Antibody variants against an Elusimicrobiota toxin: questions and predictions

The target is a toxin from an unclassified member of the Elusimicrobiota.

Target sequence: MAASRKQVQNFLTNFKKAAQQELSVIPRKINLEFLTQHGLTPKERKEVILGLTVKDYFKGPEGDERAPGPQDIWFFGVEYQYLEIYIKLQLVEEKEESTGTAIKHAKCISFHQAQWPMRYPYEGE

Starting antibody, heavy chain variable domain (HC) and light chain variable domain (LC), each numbered sequentially from its first residue: VH: QVQLQESGAEVMKPGASVKISCKATGYTITSYEMEWMKQRPGGGLEYIGEIDPRSGSTYYNEKFKGKATFTADTSSNTAYMQLSSLTSEDSAVYYCARKSEIEMYWGQGTTLTVSS VL: DIELTQSPATLSVTPGDSVSLSCRASQSINNRLHWYQQKSHEPPRLLIKYASTLESGIPSRFSGSGSGTDFTLSINSVETEDFGMYFCGQAKSYPLTFGGGTKLEIK

Predicted structure:
Amino acid sequence: MAASRKQVQNFLTNFKKAAQQELSVIPRKINLEFLTQHGLTPKERKEVILGLTVKDYFKGPEGDERAPGPQDIWFFGVEYQYLEIYIKLQLVEEKEESTGTAIKHAKCISFHQAQWPMRYPYEGE
Amino acid sequence: QVQLQESGAEVMKPGASVKISCKATGYTITSYEMEWMKQRPGGGLEYIGEIDPRSGSTYYNEKFKGKATFTADTSSNTAYMQLSSLTSEDSAVYYCARKSEIEMYWGQGTTLTVSS
Amino acid sequence: DIELTQSPATLSVTPGDSVSLSCRASQSINNRLHWYQQKSHEPPRLLIKYASTLESGIPSRFSGSGSGTDFTLSINSVETEDFGMYFCGQAKSYPLTFGGGTKLEIK
Repeated sequence: MAASRKQVQNFLTNFKKAAQQELSVIPRKINLEFLTQHGLTPKERKEVILGLTVKDYFKGPEGDERAPGPQDIWFFGVEYQYLEIYIKLQLVEEKEESTGTAIKHAKCISFHQAQWPMRYPYEGE
Repeated sequence: QVQLQESGAEVMKPGASVKISCKATGYTITSYEMEWMKQRPGGGLEYIGEIDPRSGSTYYNEKFKGKATFTADTSSNTAYMQLSSLTSEDSAVYYCARKSEIEMYWGQGTTLTVSS
Repeated sequence: DIELTQSPATLSVTPGDSVSLSCRASQSINNRLHWYQQKSHEPPRLLIKYASTLESGIPSRFSGSGSGTDFTLSINSVETEDFGMYFCGQAKSYPLTFGGGTKLEIK
């Protein structure tokens, strides 16, 4: 399911707002090794993610077929230092236990070299 | 646990059309693109193209435009490739494959023989 | 389209020999080259990704090197299970393209 340009921009705006407070990166082996292998820092990773635009969108949102829930995953790609980076993002809503208010958490599920080329529907804008 | 089951071998006459199926189990096809590949006897792989079963969006290698058509049926969890106007050049093994972030799962291949 | 040229077409070796297979791209693909093994009547199996990164579960006797246009797959001390076809494939741009293959066969 391809999102409209407006939907992609809305996601990025909301995701970046949450990510500036705190960006949680899933500690998958591929994510960790990518940084070490290419000499990238977590700060650089965050800066790349915060710099994403609609032109970097490649697909999503997609449901998580392996787990129940309305949490959608968004997919981006960006060229950084001659690497095409595969980026998988999720904005997760959770209730703060102490206040009961809804809080949105920015999660990065994937940040590593793309194994395959990606097609960007909005690149020519 | 992910498995792609392709339809069985086909023997076709020149000029006919054939539709090869690729049934997925262990996942829902709307979650990943489906790739299609051709391999002639003793030859290397040729990339035909891909379909995003969620949106219906397709990409075709220019070499196969007009030859191949991709569809997907989400209710049966099955992707399809139709080959039209068959010639002996279309005789090959055809693979479907699911492309994911870190893996590719291949079907077992469908042998197509086009002869008079 | 990016053309990949593999050589040699056939390598005849005895188990225990070490071999190198070549793949040359028609233009720079940086490190976006993958190596595959294919045995008779089977789909391809990924061995090496990004020119030099060994895929999980692949024996360490396999290694890859190269960048840009010239790439090499090496097998140190070939085992009987290694005989079959080897292909390189590029993942820099669409359409994906593959080499014609190198057949590794028992002498």

Every structure and every binding outcome described here is computed; none has been measured.

Take the starting antibody as the first reference, the design each variant is compared with. What happens when HC S55→Y, in CDR-H2, is combined with LC L96→Y, in CDR-L3?

Prediction: The variant underperforms the reference by a wide margin in silico. In the reference, HC S55 makes only slight contact with the target's M1, while LC L96 rests against the target's P117. With both tyrosines in place, the model offers no dependable pose, so no new contacts can be read. Both edits add bulk, and crowding is a plausible reason, but the pair can't be separated. The reference stays.

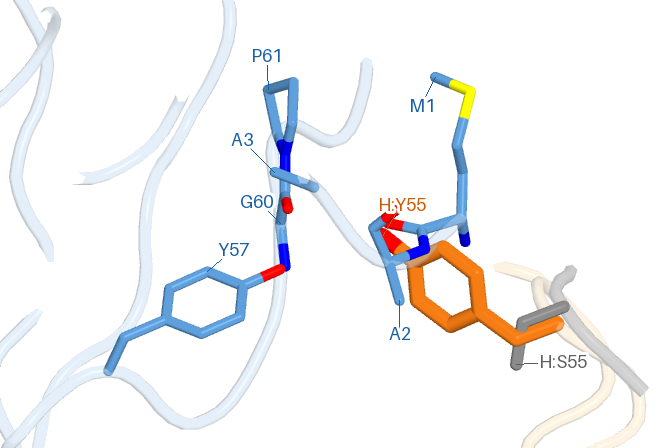
HC S55→Y, with the variant laid onto the earlier design's pose, near target residues M1, Y57 and P61; the old side chain is gray, the new one orange and the target blue. Throughout, dashed lines are the polar contacts of just the one model drawn; the text goes by what most predictions agree on, which may be fewer bonds.

What happens when HC E101→R, in CDR-H3, is combined with LC Y50→G, in CDR-L2?

Prediction: In silico, this variant falls far behind the reference. HC E101 forms salt bridges with the target's R28 and K88, hydrogen-bonds to S110 and H112, and lies against Y86 and H112. LC Y50 hydrogen-bonds to the backbone of the target's Q113 and Q115 and covers Q113, A114 and Q115. The variant has no reliable modelled pose. Arginine probably suits this spot badly because it sets positive charge against positive charge, though losing the LC tyrosine may matter as much. The reference is unchanged.

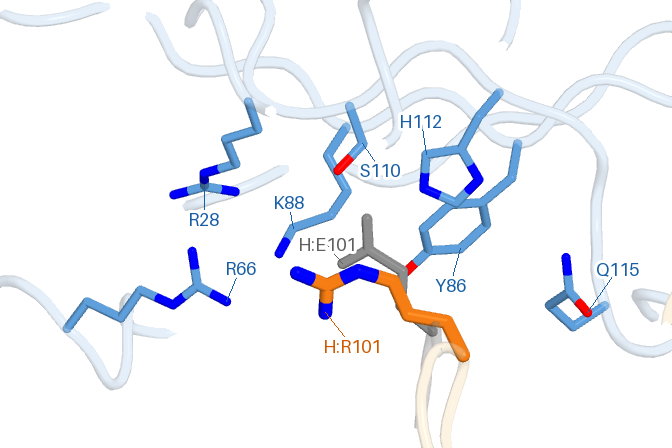
HC E101→R near target residues R28, Y86, K88, S110 and H112.

What happens when HC R54→Y, in CDR-H2, is combined with LC Y94→F, in CDR-L3?

Prediction: The variant outperforms the reference in silico and becomes the new reference. HC R54 sits against the target's E62; HC Y54 covers both P61 and E62. LC Y94 hydrogen-bonds to the backbone of P117 and touches P117 and R119. LC F94 gives up that hydrogen bond but adds M118 to the residues it covers. A likely reason is that aromatic side chains suit the nonpolar P61 and M118. The two edits share the credit, and both are carried forward.

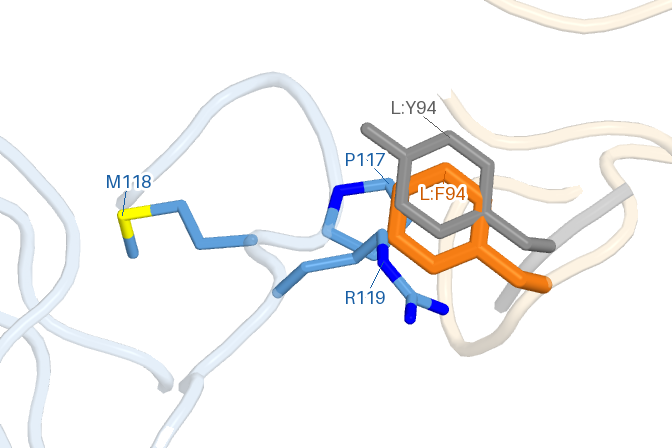
LC Y94→F near target residues P117, M118 and R119.

With HC Y54 and LC F94 now in the reference, what happens when HC I102→Y, in CDR-H3, is combined with LC F94→H?

Prediction: This variant underperforms in silico. HC residue 102 lies against the target's I30 before and after the edit, so its contacts say little. LC H94 regains a hydrogen bond to the backbone of P117 and still covers P117 and R119, but loses M118. The more polar histidine may be a poorer match for this partly nonpolar patch, although the HC edit could also contribute. Neither edit is kept.

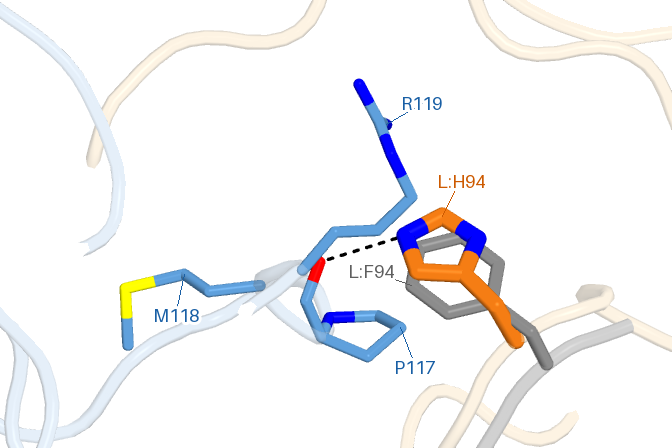
LC F94→H near target residues P117, M118 and R119.

What happens when HC E101→R is tried again, this time with LC Y50→K?

Prediction: Once more the variant is far behind the reference in silico. HC E101 still pairs with the target's R28 and K88, and LC Y50 still hydrogen-bonds to the backbone of Q113 and Q115 while covering the stretch from Q113 to Q115. The modelled complex has no trustworthy pose after the edits. The charge reversal at HC 101 again offers a plausible reason, but LC Y50 is altered here too, so the two effects remain tangled. The reference stands.

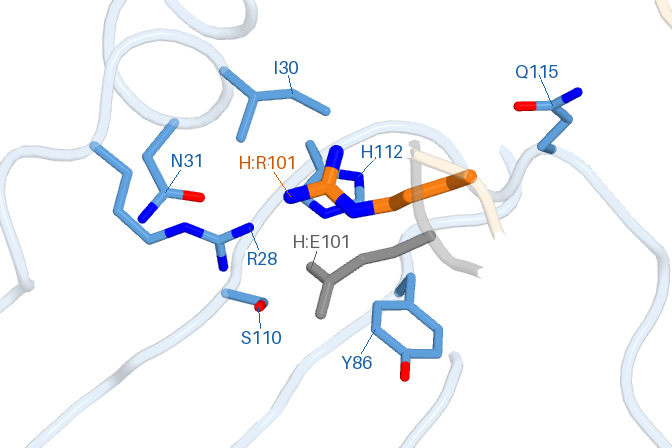
HC E101→R, with the variant laid onto the earlier design's pose, near target residues R28, I30, Y86, S110 and H112.

What happens when HC Y32→F, in CDR-H1, is combined with HC E101→Y?

Prediction: The variant underperforms by a wide margin in silico, this time with a pose that can be read. HC residue 32 has no steady contact with the target in either version. HC Y101 sits against the target's F58, Y86, A114 and M118, but the salt bridges to R28 and K88 and the hydrogen bond to S110 are gone. Elsewhere, HC K99 gains a hydrogen bond to the backbone of P117, while LC N31 and LC R32 lose theirs to Q113 and to the backbone of A114. The new ring touches plenty of target, but it is neutral and can't replace the charge pairing, which may explain the drop. The reference is kept.

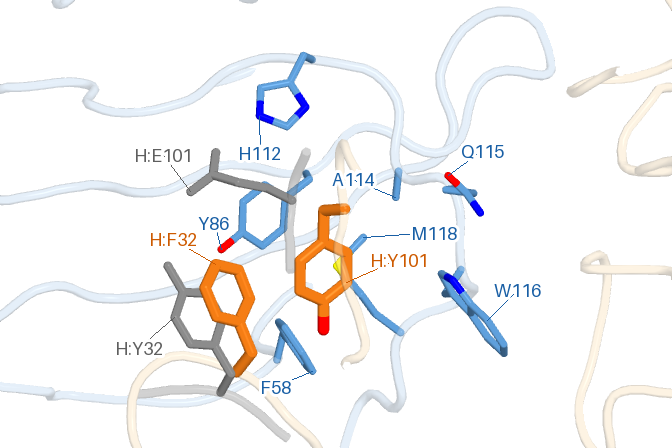
HC E101→Y and HC Y32→F near target residues F58, Y86, H112, A114 and M118.

What happens when HC T30→I, in CDR-H1, is combined with HC Y54→H?

Prediction: The variant roughly matches the reference in silico, neither outperforming nor underperforming it. HC residue 30 makes slight contact with the target's E62 either way. HC H54 gains a hydrogen bond to E62 and still lies against it, but gives up P61; nearby, HC E50 comes to rest against R119. A polar contact gained for a nonpolar one lost may come out nearly even. With no gain, the reference keeps HC T30 and HC Y54.

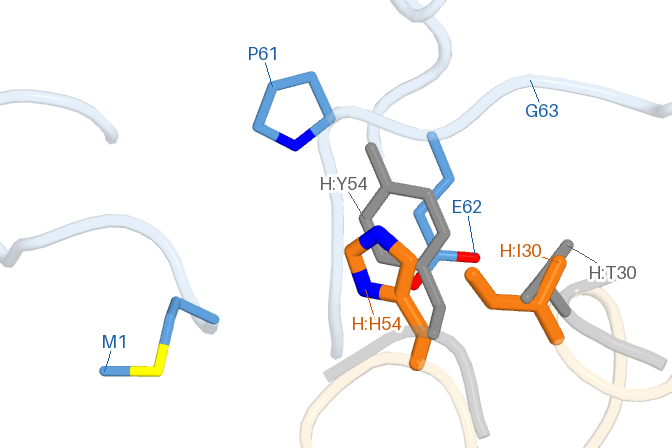
HC Y54→H and HC T30→I near target residues M1, P61, E62 and G63.

What happens when HC E101→G is combined with LC A91→T, in CDR-L3?

Prediction: In silico the variant underperforms, and by a large amount. HC E101 brings its salt bridges to the target's R28 and K88, and LC A91 lies against W116. No dependable pose emerges for the pair. Glycine has no side chain with which to meet the target's positive charges, a likely part of the problem, though the LC edit beside W116 can't be cleared. The reference remains as it was.

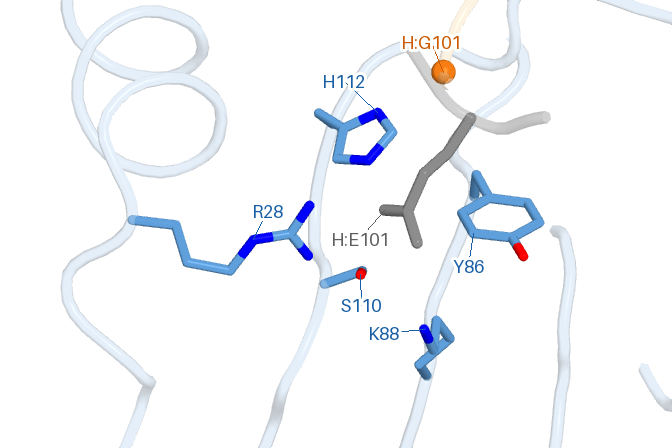
HC E101→G, with the variant laid onto the earlier design's pose, near target residues R28, Y86, K88, S110 and H112.

What happens when HC D52→N, in CDR-H2, is combined with HC K99→L, in CDR-H3?

Prediction: The variant outperforms the reference in silico and takes its place. HC D52 holds a negative charge close to the target's negatively charged E62; HC N52 hydrogen-bonds to E62 instead. HC residue 99 rests against W116 both as lysine and as leucine, and LC H34 loses its contact with Q115. Relief of like-charge repulsion at 52, and a nonpolar partner for the tryptophan at 99, are both reasonable explanations. The edits arrive together, so the credit is joint. Both are carried forward.

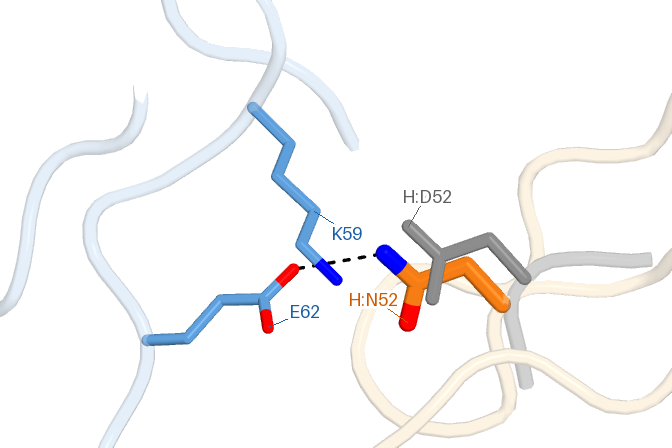
HC D52→N near target residues K59 and E62.

With HC N52 and HC L99 added to the reference, what happens when HC S55→F is combined with HC S100→R, in CDR-H3?

Prediction: The variant trails the reference by a wide margin in silico. HC S55 now shares a backbone-to-backbone hydrogen bond with the target's M1 and lies against it, and the backbone of HC S100 hydrogen-bonds to W116. Once edited, the complex has no pose worth interpreting. Each edit swaps a small residue for a much larger one, so a lack of room is a fair guess at either site. The reference doesn't change.

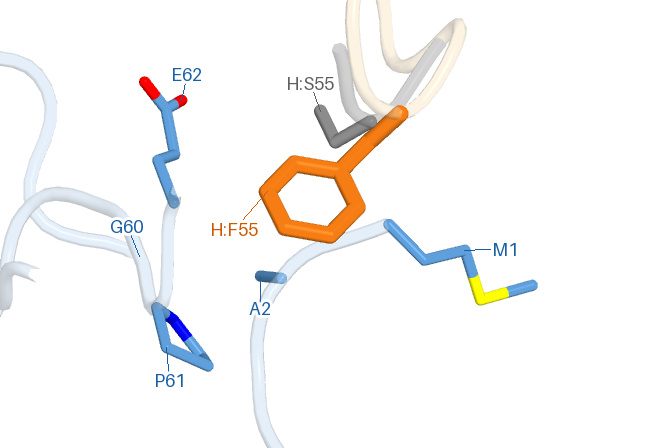
HC S55→F near target residues M1, G60, P61 and E62.

What happens when HC T28→I, in CDR-H1, is combined with HC L99→G?

Prediction: This variant underperforms the reference in silico. HC I28 gains contact with the target's E65, where HC T28 has no steady partner. HC G99 keeps only a slight touch on W116, and other contacts with W116 disappear: the backbone hydrogen bond from HC S100 and the contacts of LC H34 and LC A91. HC E35 moves against W116, and LC N30 gains a hydrogen bond to E79. Losing the leucine side chain probably weakens the grip on the tryptophan, but HC T28→I may also play a part. The reference holds.

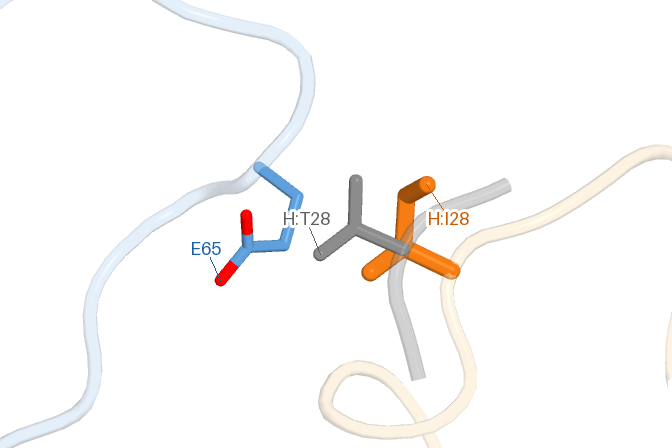
HC T28→I near target residue E65.

What happens when HC Y54→K is combined with LC F94→Y?

Prediction: In silico the variant does worse than the reference. HC residue 54 lies against the target's E62 before and after. LC Y94 keeps P117, M118 and R119 and adds a hydrogen bond to the backbone of P117. On paper nothing is lost, so these contacts don't explain the result. Neither edit is adopted.

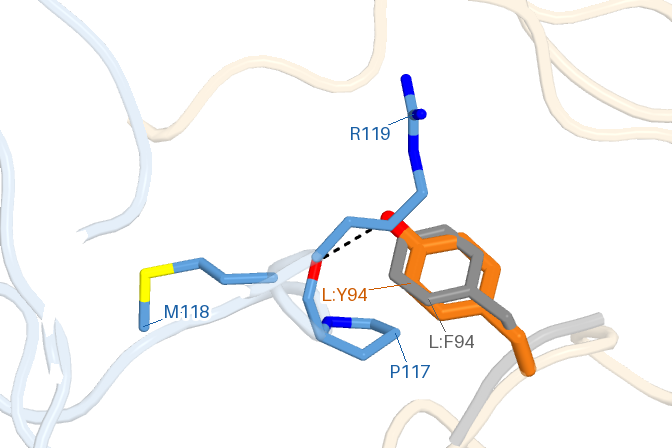
LC F94→Y near target residues P117, M118 and R119.

What happens when LC S93→A is combined with LC L96→F, both in CDR-L3?

Prediction: The variant underperforms the reference heavily in silico. LC S93 only grazes the target's P117, while LC L96 rests firmly against it. The modelled pose is lost with both edits present. Phenylalanine is larger than leucine and may not fit at 96, but the edit at 93 is not isolated. The reference is retained.

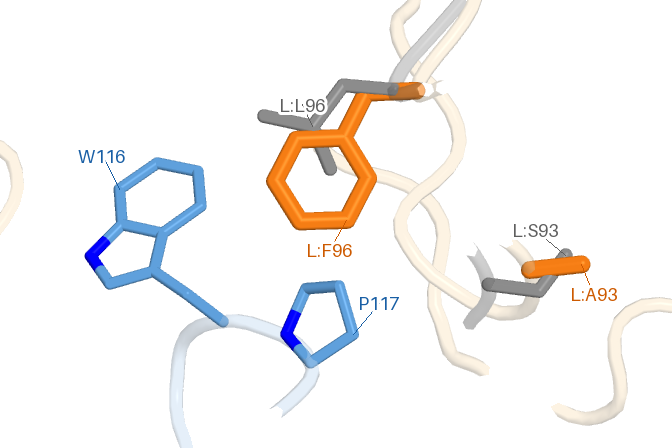
LC L96→F and LC S93→A, with the variant laid onto the earlier design's pose, near target residues W116 and P117.

What happens when HC T30→R is combined with LC K92→G, in CDR-L3?

Prediction: The variant falls far short of the reference in silico. The edited positions show little: HC residue 30 shifts from slight contact with the target's E62 to slight contact with G63, and LC residue 92 grazes P117 either way. Around them, HC E101 gains a hydrogen bond to Y86, the backbone of HC I102 gains one to Q115, and HC M104 moves against Q115. Contacts with W116 from HC S100, LC H34 and LC A91 are lost. Those losses accompany the drop, but nothing here shows how the edits cause them. The reference stays put.

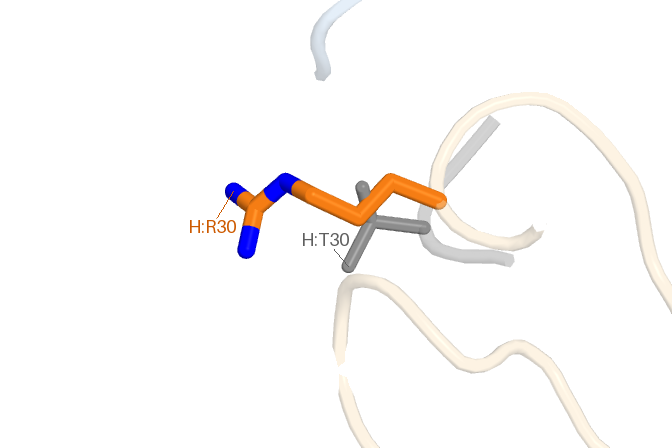
HC T30→R, with no target residue close enough to be drawn.

What happens when HC N52→H is combined with HC S55→F?

Prediction: Again the variant underperforms by a large margin in silico. HC N52 hydrogen-bonds to the target's E62, and HC S55 has its backbone hydrogen bond and contact with M1. The model gives no steady pose for the edited antibody. Both new side chains are bulkier than the old ones, which may be too much for this part of CDR-H2, but the two can't be told apart. The reference keeps HC N52 and HC S55.

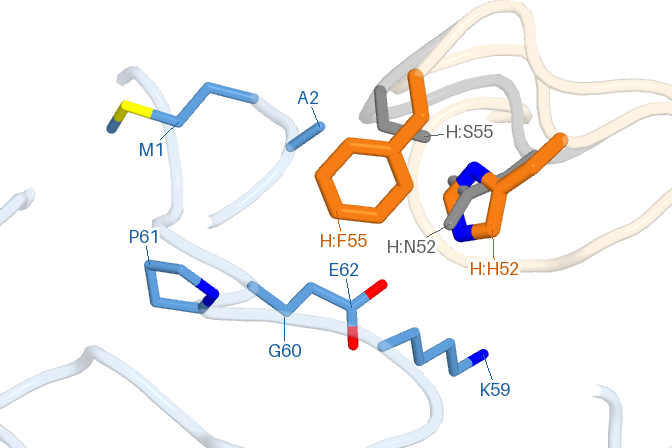
HC S55→F and HC N52→H near target residues M1, K59, P61 and E62.

What happens when LC R32→Q, in CDR-L1, is combined with LC L96→P?

Prediction: The variant outperforms the reference in silico and replaces it. LC R32 has a salt bridge with the target's E84 and a hydrogen bond to the backbone of A114; LC Q32 keeps only slight contact with E84, Q113 and A114. LC P96 covers W116 as well as P117, and HC E35, HC M37 and HC Y47 now also sit against W116. In exchange, HC E50 loses its salt bridge with R119, HC S100 its backbone hydrogen bond to W116, and HC E101 its contact with H112. Broader cover of the nonpolar W116 may outweigh the lost polar contacts. The edits are credited as a pair and carried forward.

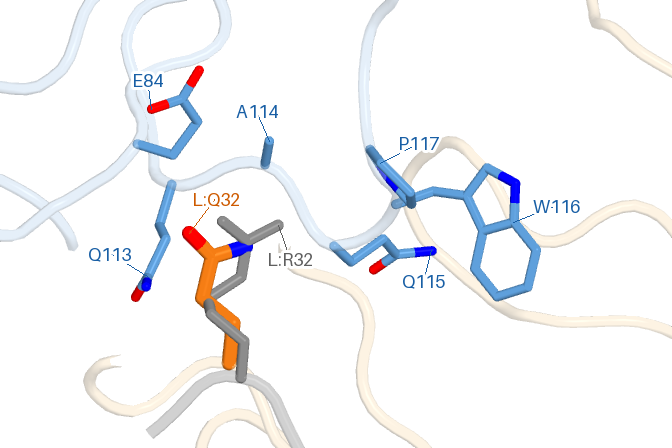
LC R32→Q near target residues E84, Q113, A114, Q115 and W116.

With LC Q32 and LC P96 in the reference, what happens when HC T28→N is combined with HC L99→K?

Prediction: The variant underperforms in silico. HC N28 drops a slight contact with the target's E65. HC K99 still lies against W116 but loses the backbone hydrogen bond to Q115 that HC L99 has. HC E35 and HC Y47 no longer touch W116, and HC E50 loses its hydrogen bond to it. New contacts appear from HC Y32 to E65 and HC Y54 to Q71, along with a salt bridge from HC E101 to R28. Charged lysine is probably a poorer partner than leucine for the tryptophan, with HC T28→N a possible contributor. The reference is unchanged.

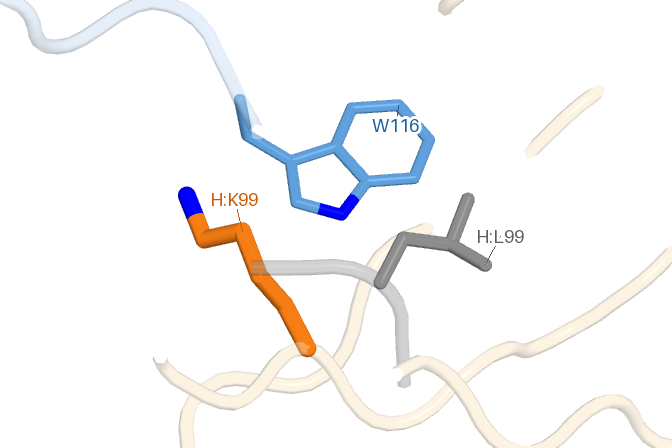
HC L99→K near target residue W116.

The best design overall is therefore the reference carrying HC D52→N, HC R54→Y, HC K99→L, LC R32→Q, LC Y94→F and LC L96→P. It outperforms the starting antibody by a wide margin in silico.

Final antibody, HC and LC: VH: QVQLQESGAEVMKPGASVKISCKATGYTITSYEMEWMKQRPGGGLEYIGEINPYSGSTYYNEKFKGKATFTADTSSNTAYMQLSSLTSEDSAVYYCARLSEIEMYWGQGTTLTVSS VL: DIELTQSPATLSVTPGDSVSLSCRASQSINNQLHWYQQKSHEPPRLLIKYASTLESGIPSRFSGSGSGTDFTLSINSVETEDFGMYFCGQAKSFPPTFGGGTKLEIK

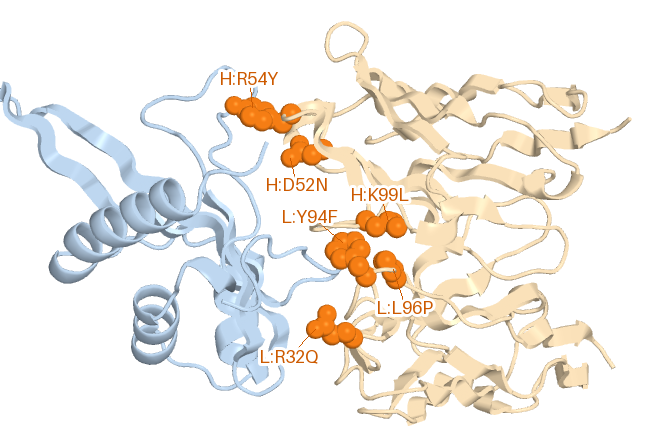
The whole final complex, with the target pale blue, the antibody pale orange and the side chains that differ from the start shown as orange spheres.

What does this target want from a binder? The predictions favor a nonpolar center around the target's W116 and P117, with matched charges and hydrogen bonds around it. At HC 99, leucine is the best choice tried: the variants with glycine or lysine there both do worse. At LC 96, compact nonpolar side chains do well, proline in the final design and leucine before it, while the variants with phenylalanine or tyrosine fail badly. At LC 94, phenylalanine is favored over tyrosine and histidine, although a hydrogen bond is given up.

HC E101 faces the target's K88 and Y86, with R28 close by. Arginine, tyrosine and glycine there all come with large losses, so the predictions favor keeping the acid. LC Y50 is worth keeping for its hold on Q113, A114 and Q115; both variants that replace it also alter HC E101, so its own weight is unknown. Near the negatively charged E62, a neutral polar residue at HC 52 and an aromatic one at HC 54 look best, with tyrosine and histidine about equal at 54.

Avoid large aromatic side chains at HC 55, where every variant carrying one does far worse, and avoid placing positive charge at HC 101. The salt bridge from LC R32 to E84 appears dispensable. Because the edits always come in pairs, these are leanings to test one at a time, not settled rules.